A phenylalanine on a strand is the only aromatic residue at this site on a DUF397 domain-containing protein from Streptomyces. The site also takes in a loop and a helical surface, each mixing charged and nonpolar side chains.

The target sequence is: MGYTFIGKDPESDVNGCPAVWVGDDRRLLVQGRRAGDDVQARTVADSPRAEDETLIVLEPRMIPLLKEAIRVAESG

The starting design, an 80-residue minibinder, is: SDEREFRAVREGIEELAKLLKERYPGVSDEELRNAANTIMWQVYYAVILGSEKAAEELKKRLSPEDYELVKRIYLEKMAQ

Computed backbone of the complex, before any changes:
Amino acid sequence: MGYTFIGKDPESDVNGCPAVWVGDDRRLLVQGRRAGDDVQARTVADSPRAEDETLIVLEPRMIPLLKEAIRVAESG
Amino acid sequence: SDEREFRAVREGIEELAKLLKERYPGVSDEELRNAANTIMWQVYYAVILGSEKAAEELKKRLSPEDYELVKRIYLEKMAQ
């Protein structure tokens, strides 16, 4: 199973950057920071999370990379 | 629509990767493509979105001449 690297946060200056890939099976892989406890608590009522799920946060500047990832996935 | 801007990134990645292979023939194609990918997205953010932080990240790694080169590559793809 291979993954096509779409891109990473162009402004990150720390180890570990938000990033996006598209798999050969067209799934999207998204790397991001785990949301803080207050955000997780606020959003659980909308959609409870399974044991193997977590909430991540992407900054708005990641939107162009997400758009490109969707284009790649849809073009497959 | 951002189709032209994203096409310019994709085409710029391809052109830059080829130039990097000429400079660094011993570096794997994957590493060169990943570098080209990072650079061209940073150019998009600096030029199209006005990100000073992306421009700063580029300048940390590129000579002034190479910084102007990668911007030129992107802008030429935008003009097509």
């Amino acid at each position: 199973m291979g993954y096509t690297f779409i891109g990473k946060d162009p402004e990150s200056d720390v180890n570990g950057c938000p990033a996006v890939w598209v798999g050969d099976d067209r799934r999207l892989l998204v790397q991001g920071r785990r949301a803080g406890d207050d955000v997780q608590a606020r959003t659980v009522a909308d959609s409870p999370r399974a044991e193997d799920e977590t909430l991540i946060v992407l900054e708005p500047r990641m939107i162009p990379l997400l758009k490109e990832a969707i284009r790649v996935a849809e073009s497959g | 629509s951002d189709e032209r801007e994203f096409r310019a990134v994709r085409e710029g990645i391809e052109e830059l990767a080829k130039l990097l292979k000429e400079r660094y023939p011993g570096v794997s194609d994957e590493e060169l493509r990943n570098a080209a990918n990072t650079i061209m997205w940073q150019v998009y953010y600096a030029v199209i979105l006005g990100s000073e932080k992306a421009a700063e990240e580029l300048k940390k790694r590129l000579s002034p001449e190479d910084y102007e080169l990668v911007k030129r590559i992107y802008l030429e793809k935008m003009a097509q």

The structures and outcomes here are all predictions, with no binding measurements behind them. Each candidate adds a mutation to the baseline, the best design so far, and is compared with it.

Q: Phe6, in the binder's first helix, rests against the target's Pro64 and Lys67. What follows from mutating phenylalanine 6 to valine?

A: The candidate comes out far behind in the prediction. It cannot be placed reliably on the target, perhaps because valine is too short to fill in for the ring.

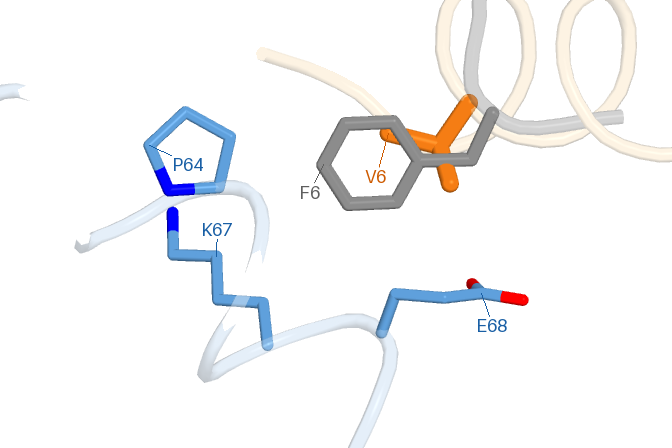
Phenylalanine 6 to valine, with the old side chain gray, the new one orange, and target Pro64, Lys67 and Glu68 blue. Only one of the repeated predictions is pictured each time, with dashes for its possible hydrogen bonds; the text counts only contacts that most of the models share.

Q: At the same contact with target Pro64 and Lys67, how does binder phenylalanine 6 to tyrosine fare?

A: It underperforms in silico. Again no dependable arrangement emerges, so a poor fit for the added hydroxyl is only a guess.

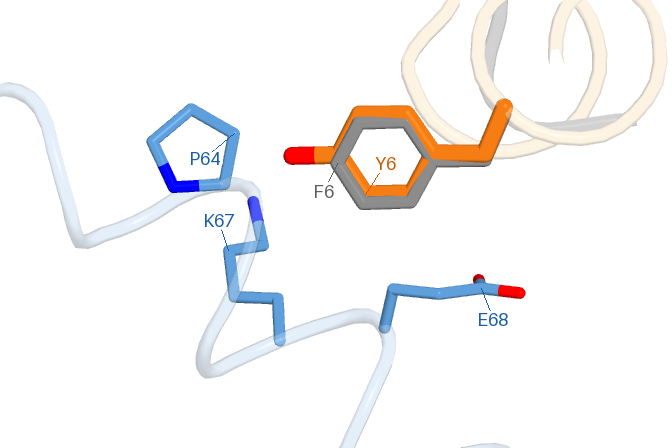
Phenylalanine 6 to tyrosine, beside target Pro64, Lys67 and Glu68.

Q: Gln42, in the binder's second helix, touches target Pro10 and hydrogen-bonds to its backbone. What does glutamine 42 to arginine do?

A: Predicted affinity increases, and this becomes the baseline. Arginine keeps those contacts and also bonds to the backbone of target Ser12, which probably outweighs its nearness to the target's positive Lys8. Elsewhere, binder Glu57 meets target Glu11 and Asp13, and binder Lys60 pairs with that aspartate.

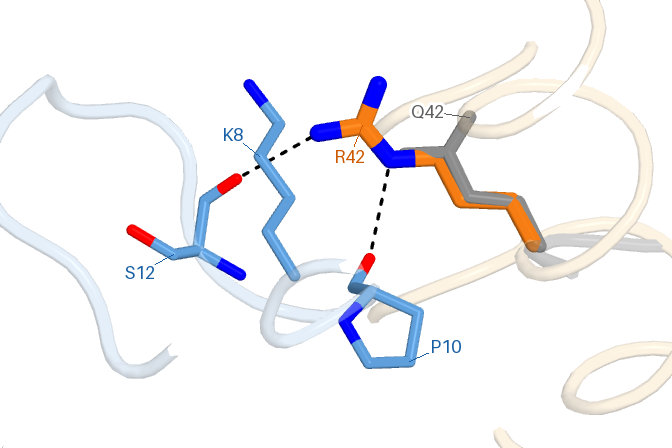
Glutamine 42 to arginine, with target Lys8, Pro10 and Ser12.

Q: Ala54, in the binder's third helix, just grazes target Pro10 and Glu11. What is the effect of alanine 54 to asparagine?

A: The mutation is predicted to be very damaging. The binder's placement becomes uncertain, possibly because a larger side chain has no room beside the loop.

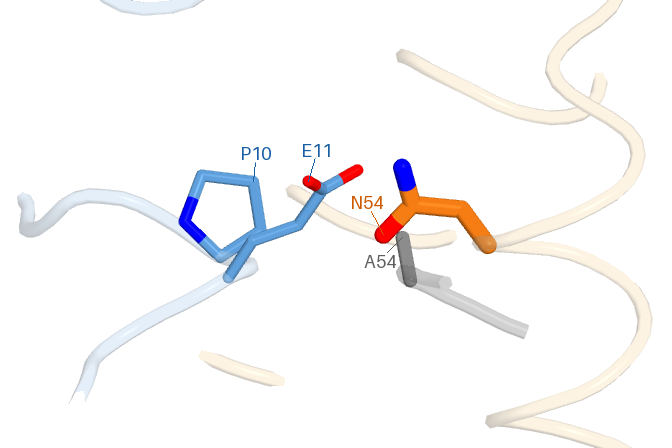
Alanine 54 to asparagine, near target Pro10 and Glu11.

Q: Arg10, in the binder's first helix, forms a salt bridge with target Glu68 while lying against the like-charged Arg71. How does arginine 10 to aspartate compare?

A: It comes out behind in the prediction. Aspartate pairs with target Arg71 but sits near the negative Glu68, and the long side chain's packing is gone. The original pairing seems to be worth more.

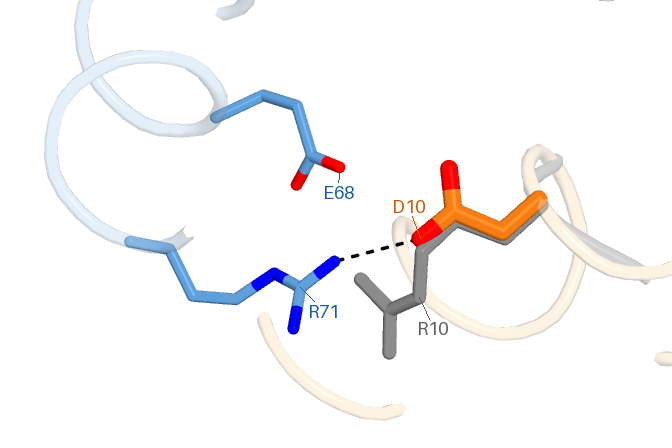
Arginine 10 to aspartate, with target Glu68 and Arg71.

Q: Asp2, early in the binder's first helix, makes a salt bridge with target Lys67. What comes of aspartate 2 to glutamate?

A: This is predicted to be helpful, and Glu2 joins Arg42 in the baseline. The salt bridge survives, and the side chain now also lies against the lysine, probably thanks to its extra methylene.

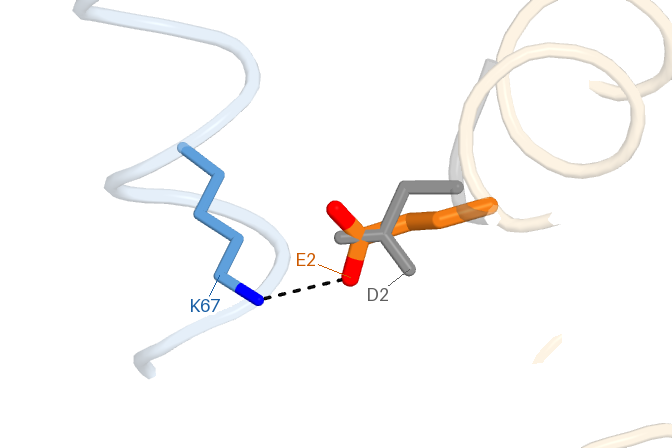
Aspartate 2 to glutamate, beside target Lys67.

Q: Binder Ala54 has only glancing contact with target Pro10 and Glu11. What about alanine 54 to tyrosine?

A: Predicted affinity decreases sharply. Tyrosine presses on both residues and hydrogen-bonds to Glu11, but binder Arg42 loses its packing with target Pro10 and its bond to Ser12. Bulk here apparently buys contacts at a neighbor's expense.

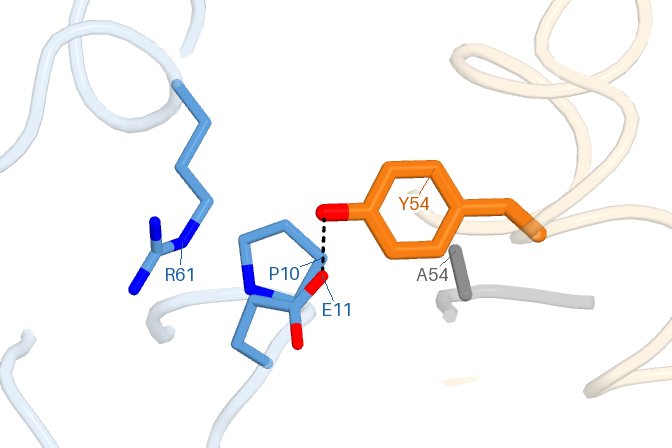
Alanine 54 to tyrosine, with target Pro10, Glu11 and Arg61.

Q: Tyr45, in the binder's second helix, nestles among target Pro10, Arg61 and Pro64 and hydrogen-bonds to that arginine's backbone. How does tyrosine 45 to tryptophan fare?

A: It underperforms badly in silico. Tryptophan keeps the packing partners and adds target Leu65, but the hydrogen bond disappears. The missing hydroxyl and the wider ring may both contribute.

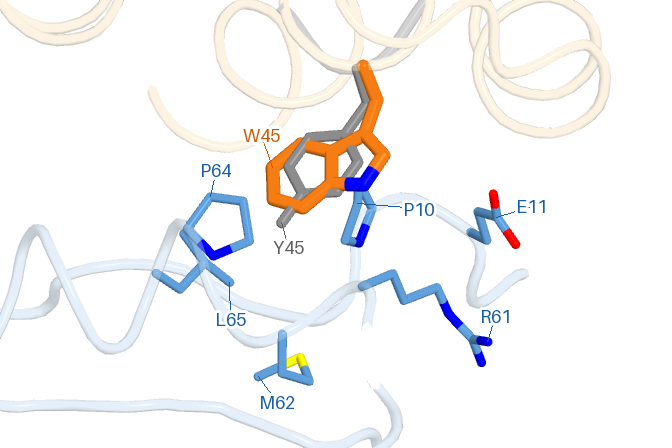
Tyrosine 45 to tryptophan, among target Pro10, Arg61, Pro64 and Leu65.

Q: Binder Arg42 touches target Pro10 and bonds to the backbone there and at Ser12. What happens with arginine 42 to phenylalanine?

A: The candidate falls far behind in the prediction. The ring meets target Lys8 and Pro10 but cannot make either hydrogen bond, which is probably the main cost. Several neighboring contacts also lapse, including that of binder Tyr45 with target Pro64.

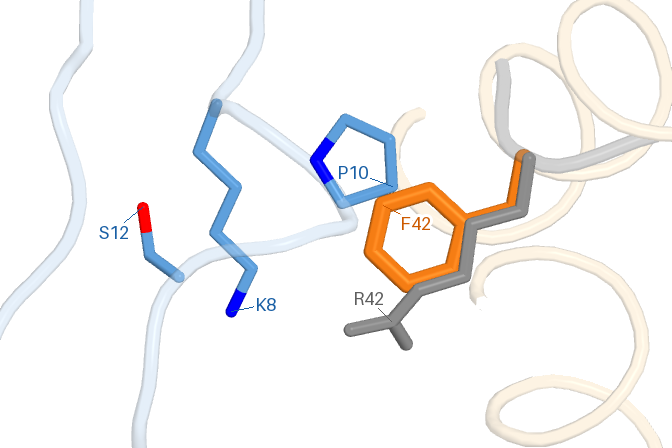
Arginine 42 to phenylalanine, with target Lys8, Pro10 and Ser12.

Q: Thr38, in the binder's second helix, leans on target Lys8. What does threonine 38 to aspartate do?

A: It is predicted to be very harmful. Despite its opposite charge, aspartate hardly reaches the lysine. Binder Asn37 also leaves target Phe5, and binder Glu57 and Lys60 leave target Asp13, suggesting that threonine's packing helps seat the binder.

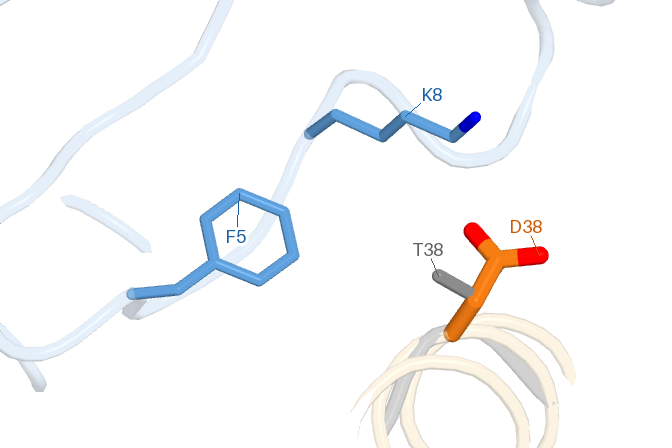
Threonine 38 to aspartate, near target Phe5 and Lys8.

Q: Binder Arg10 pairs with target Glu68 and lies along Arg71. What results from arginine 10 to phenylalanine?

A: Predicted affinity decreases. The ring finds no lasting contact with the target, so the salt bridge appears to be given up for nothing.

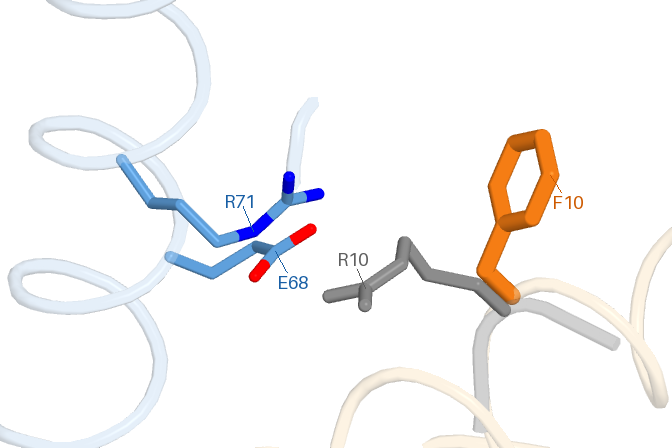
Arginine 10 to phenylalanine, with target Glu68 and Arg71.

Q: Binder Tyr45 contacts target Pro10, Arg61 and Pro64, with a hydrogen bond to the arginine's backbone. How does tyrosine 45 to methionine compare?

A: Methionine underperforms in silico. It touches the same residues without the hydrogen bond. As with tryptophan, packing alone seems unable to replace tyrosine, though a flexible chain may fit more easily than a larger ring.

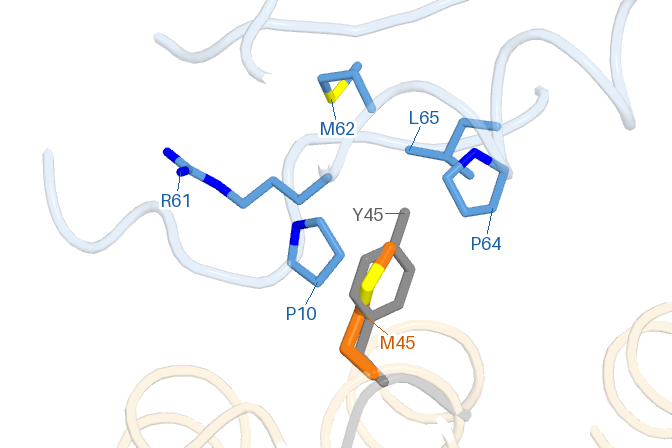
Tyrosine 45 to methionine, among target Pro10, Arg61 and Pro64.

Q: Binder Arg42 holds the target backbone at Pro10 and Ser12. What follows from arginine 42 to methionine?

A: The mutation is predicted to be severely damaging. Methionine only rests on target Pro10, and the binder's third helix loses contacts with target Asp13. Like phenylalanine, it has no side-chain hydrogen-bond donor, the likely reason for both results.

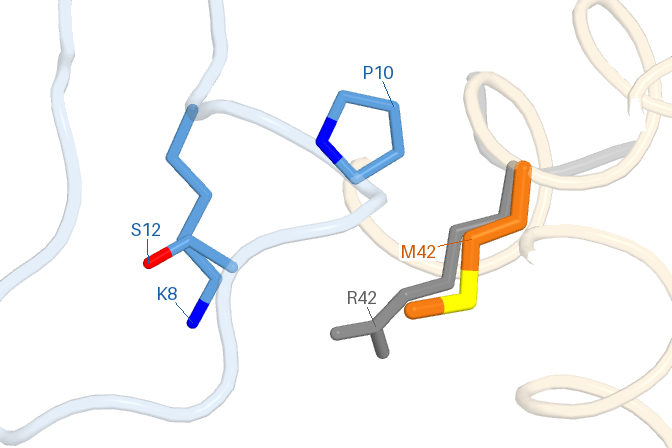
Arginine 42 to methionine, beside target Lys8, Pro10 and Ser12.

Q: Binder Thr38 sits against target Lys8. What is the effect of threonine 38 to serine?

A: This candidate comes out behind in the prediction. Serine keeps a hydroxyl but merely brushes the lysine, which suggests that threonine's methyl group supplies useful packing.

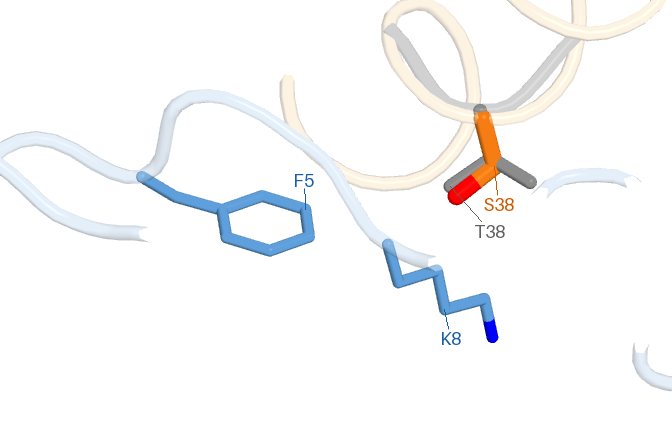
Threonine 38 to serine, with target Phe5 and Lys8.

Q: Lys53, in the binder's third helix, lies against target Glu11. What comes of lysine 53 to glutamate?

A: The reversal is predicted to be harmful. The contact persists but now brings negative charges together. Repulsion may shift the helix, since its contacts with target Asp13 are lost.

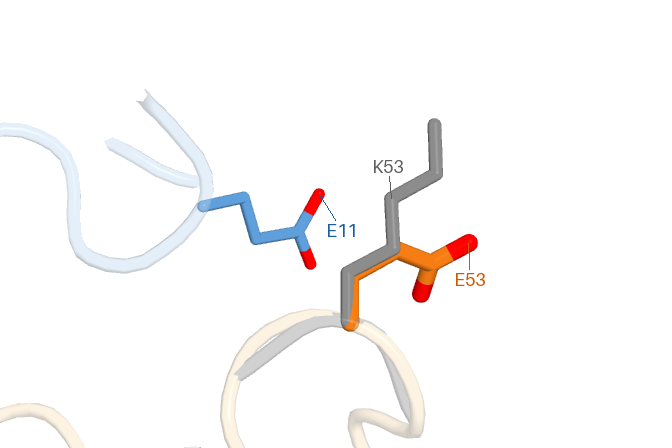
Lysine 53 to glutamate, beside target Glu11.

Q: Glu57, also in the binder's third helix, touches target Glu11 and Asp13, close to the latter's negative charge. How does glutamate 57 to isoleucine fare?

A: It outperforms the baseline in silico and replaces it. Isoleucine covers target Glu11, Ser12 and Asp13. Broader packing and relief from repulsion probably outweigh a lost hydrogen bond between the binder's own Arg61 and the backbone of target Asp13.

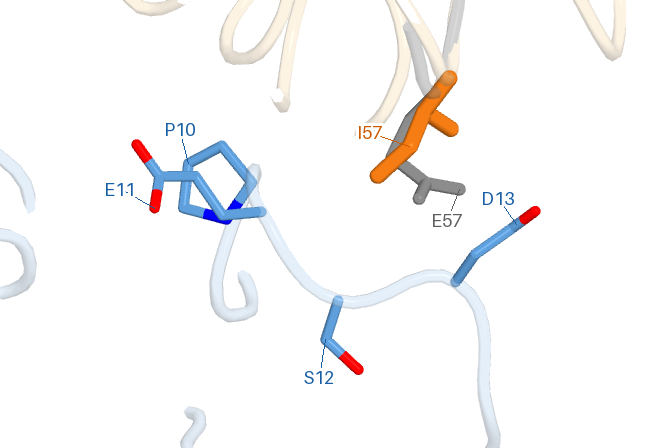
Glutamate 57 to isoleucine, with target Pro10, Glu11, Ser12 and Asp13.

Q: Binder Ile57 now spans target Glu11, Ser12 and Asp13. What does isoleucine 57 to tyrosine do?

A: Predicted affinity decreases, so isoleucine stays. Tyrosine touches the same residues, and binder Arg42 even gains a salt bridge with target Asp13. The contacts do not explain this result.

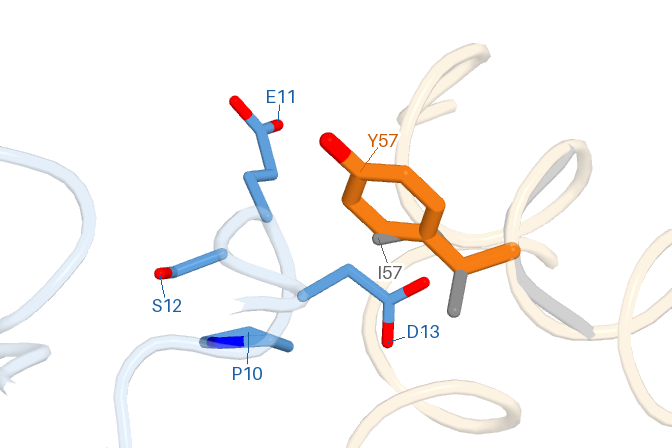
Isoleucine 57 to tyrosine, near target Pro10, Glu11, Ser12 and Asp13.

The best design overall combines aspartate 2 to glutamate, glutamine 42 to arginine and glutamate 57 to isoleucine, and it comes out far ahead of the start in the prediction.

Its sequence is: SEEREFRAVREGIEELAKLLKERYPGVSDEELRNAANTIMWRVYYAVILGSEKAAEILKKRLSPEDYELVKRIYLEKMAQ

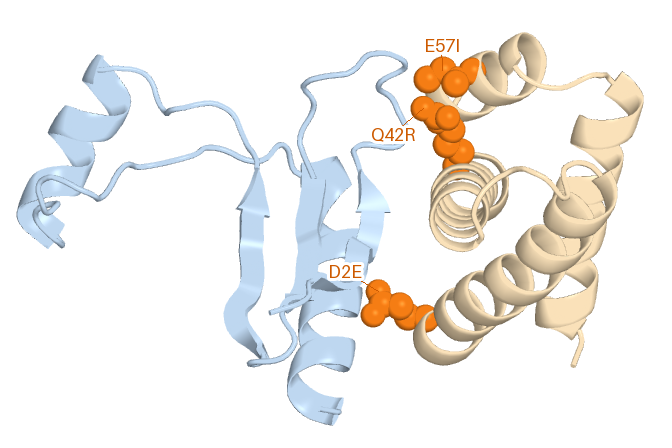
The final complex, with the target pale blue, the binder pale orange, and side chains that differ from the start as orange spheres.

Against the target's helical surface, the predictions favor a binder with glutamate at position 2 to reach Lys67, phenylalanine at 6 to cover Pro64, and arginine at 10 to pair with Glu68. In the binder's second helix, they favor threonine at 38 for packing on target Lys8, and side chains that both pack and hydrogen-bond to the target backbone: arginine at 42 and tyrosine at 45. Binder Asn37 and Trp41 also bond to the backbone, at target Ile6, though no candidate tests them.

Facing the target's acidic loop, the predictions favor a positive lysine at binder position 53, a small alanine at 54 and a compact, nonpolar isoleucine at 57. They weigh against negative charge beside that loop, larger residues at 54, tyrosine at 6 or 57, and trading the hydrogen bonds at 42 or 45 for nonpolar contact alone.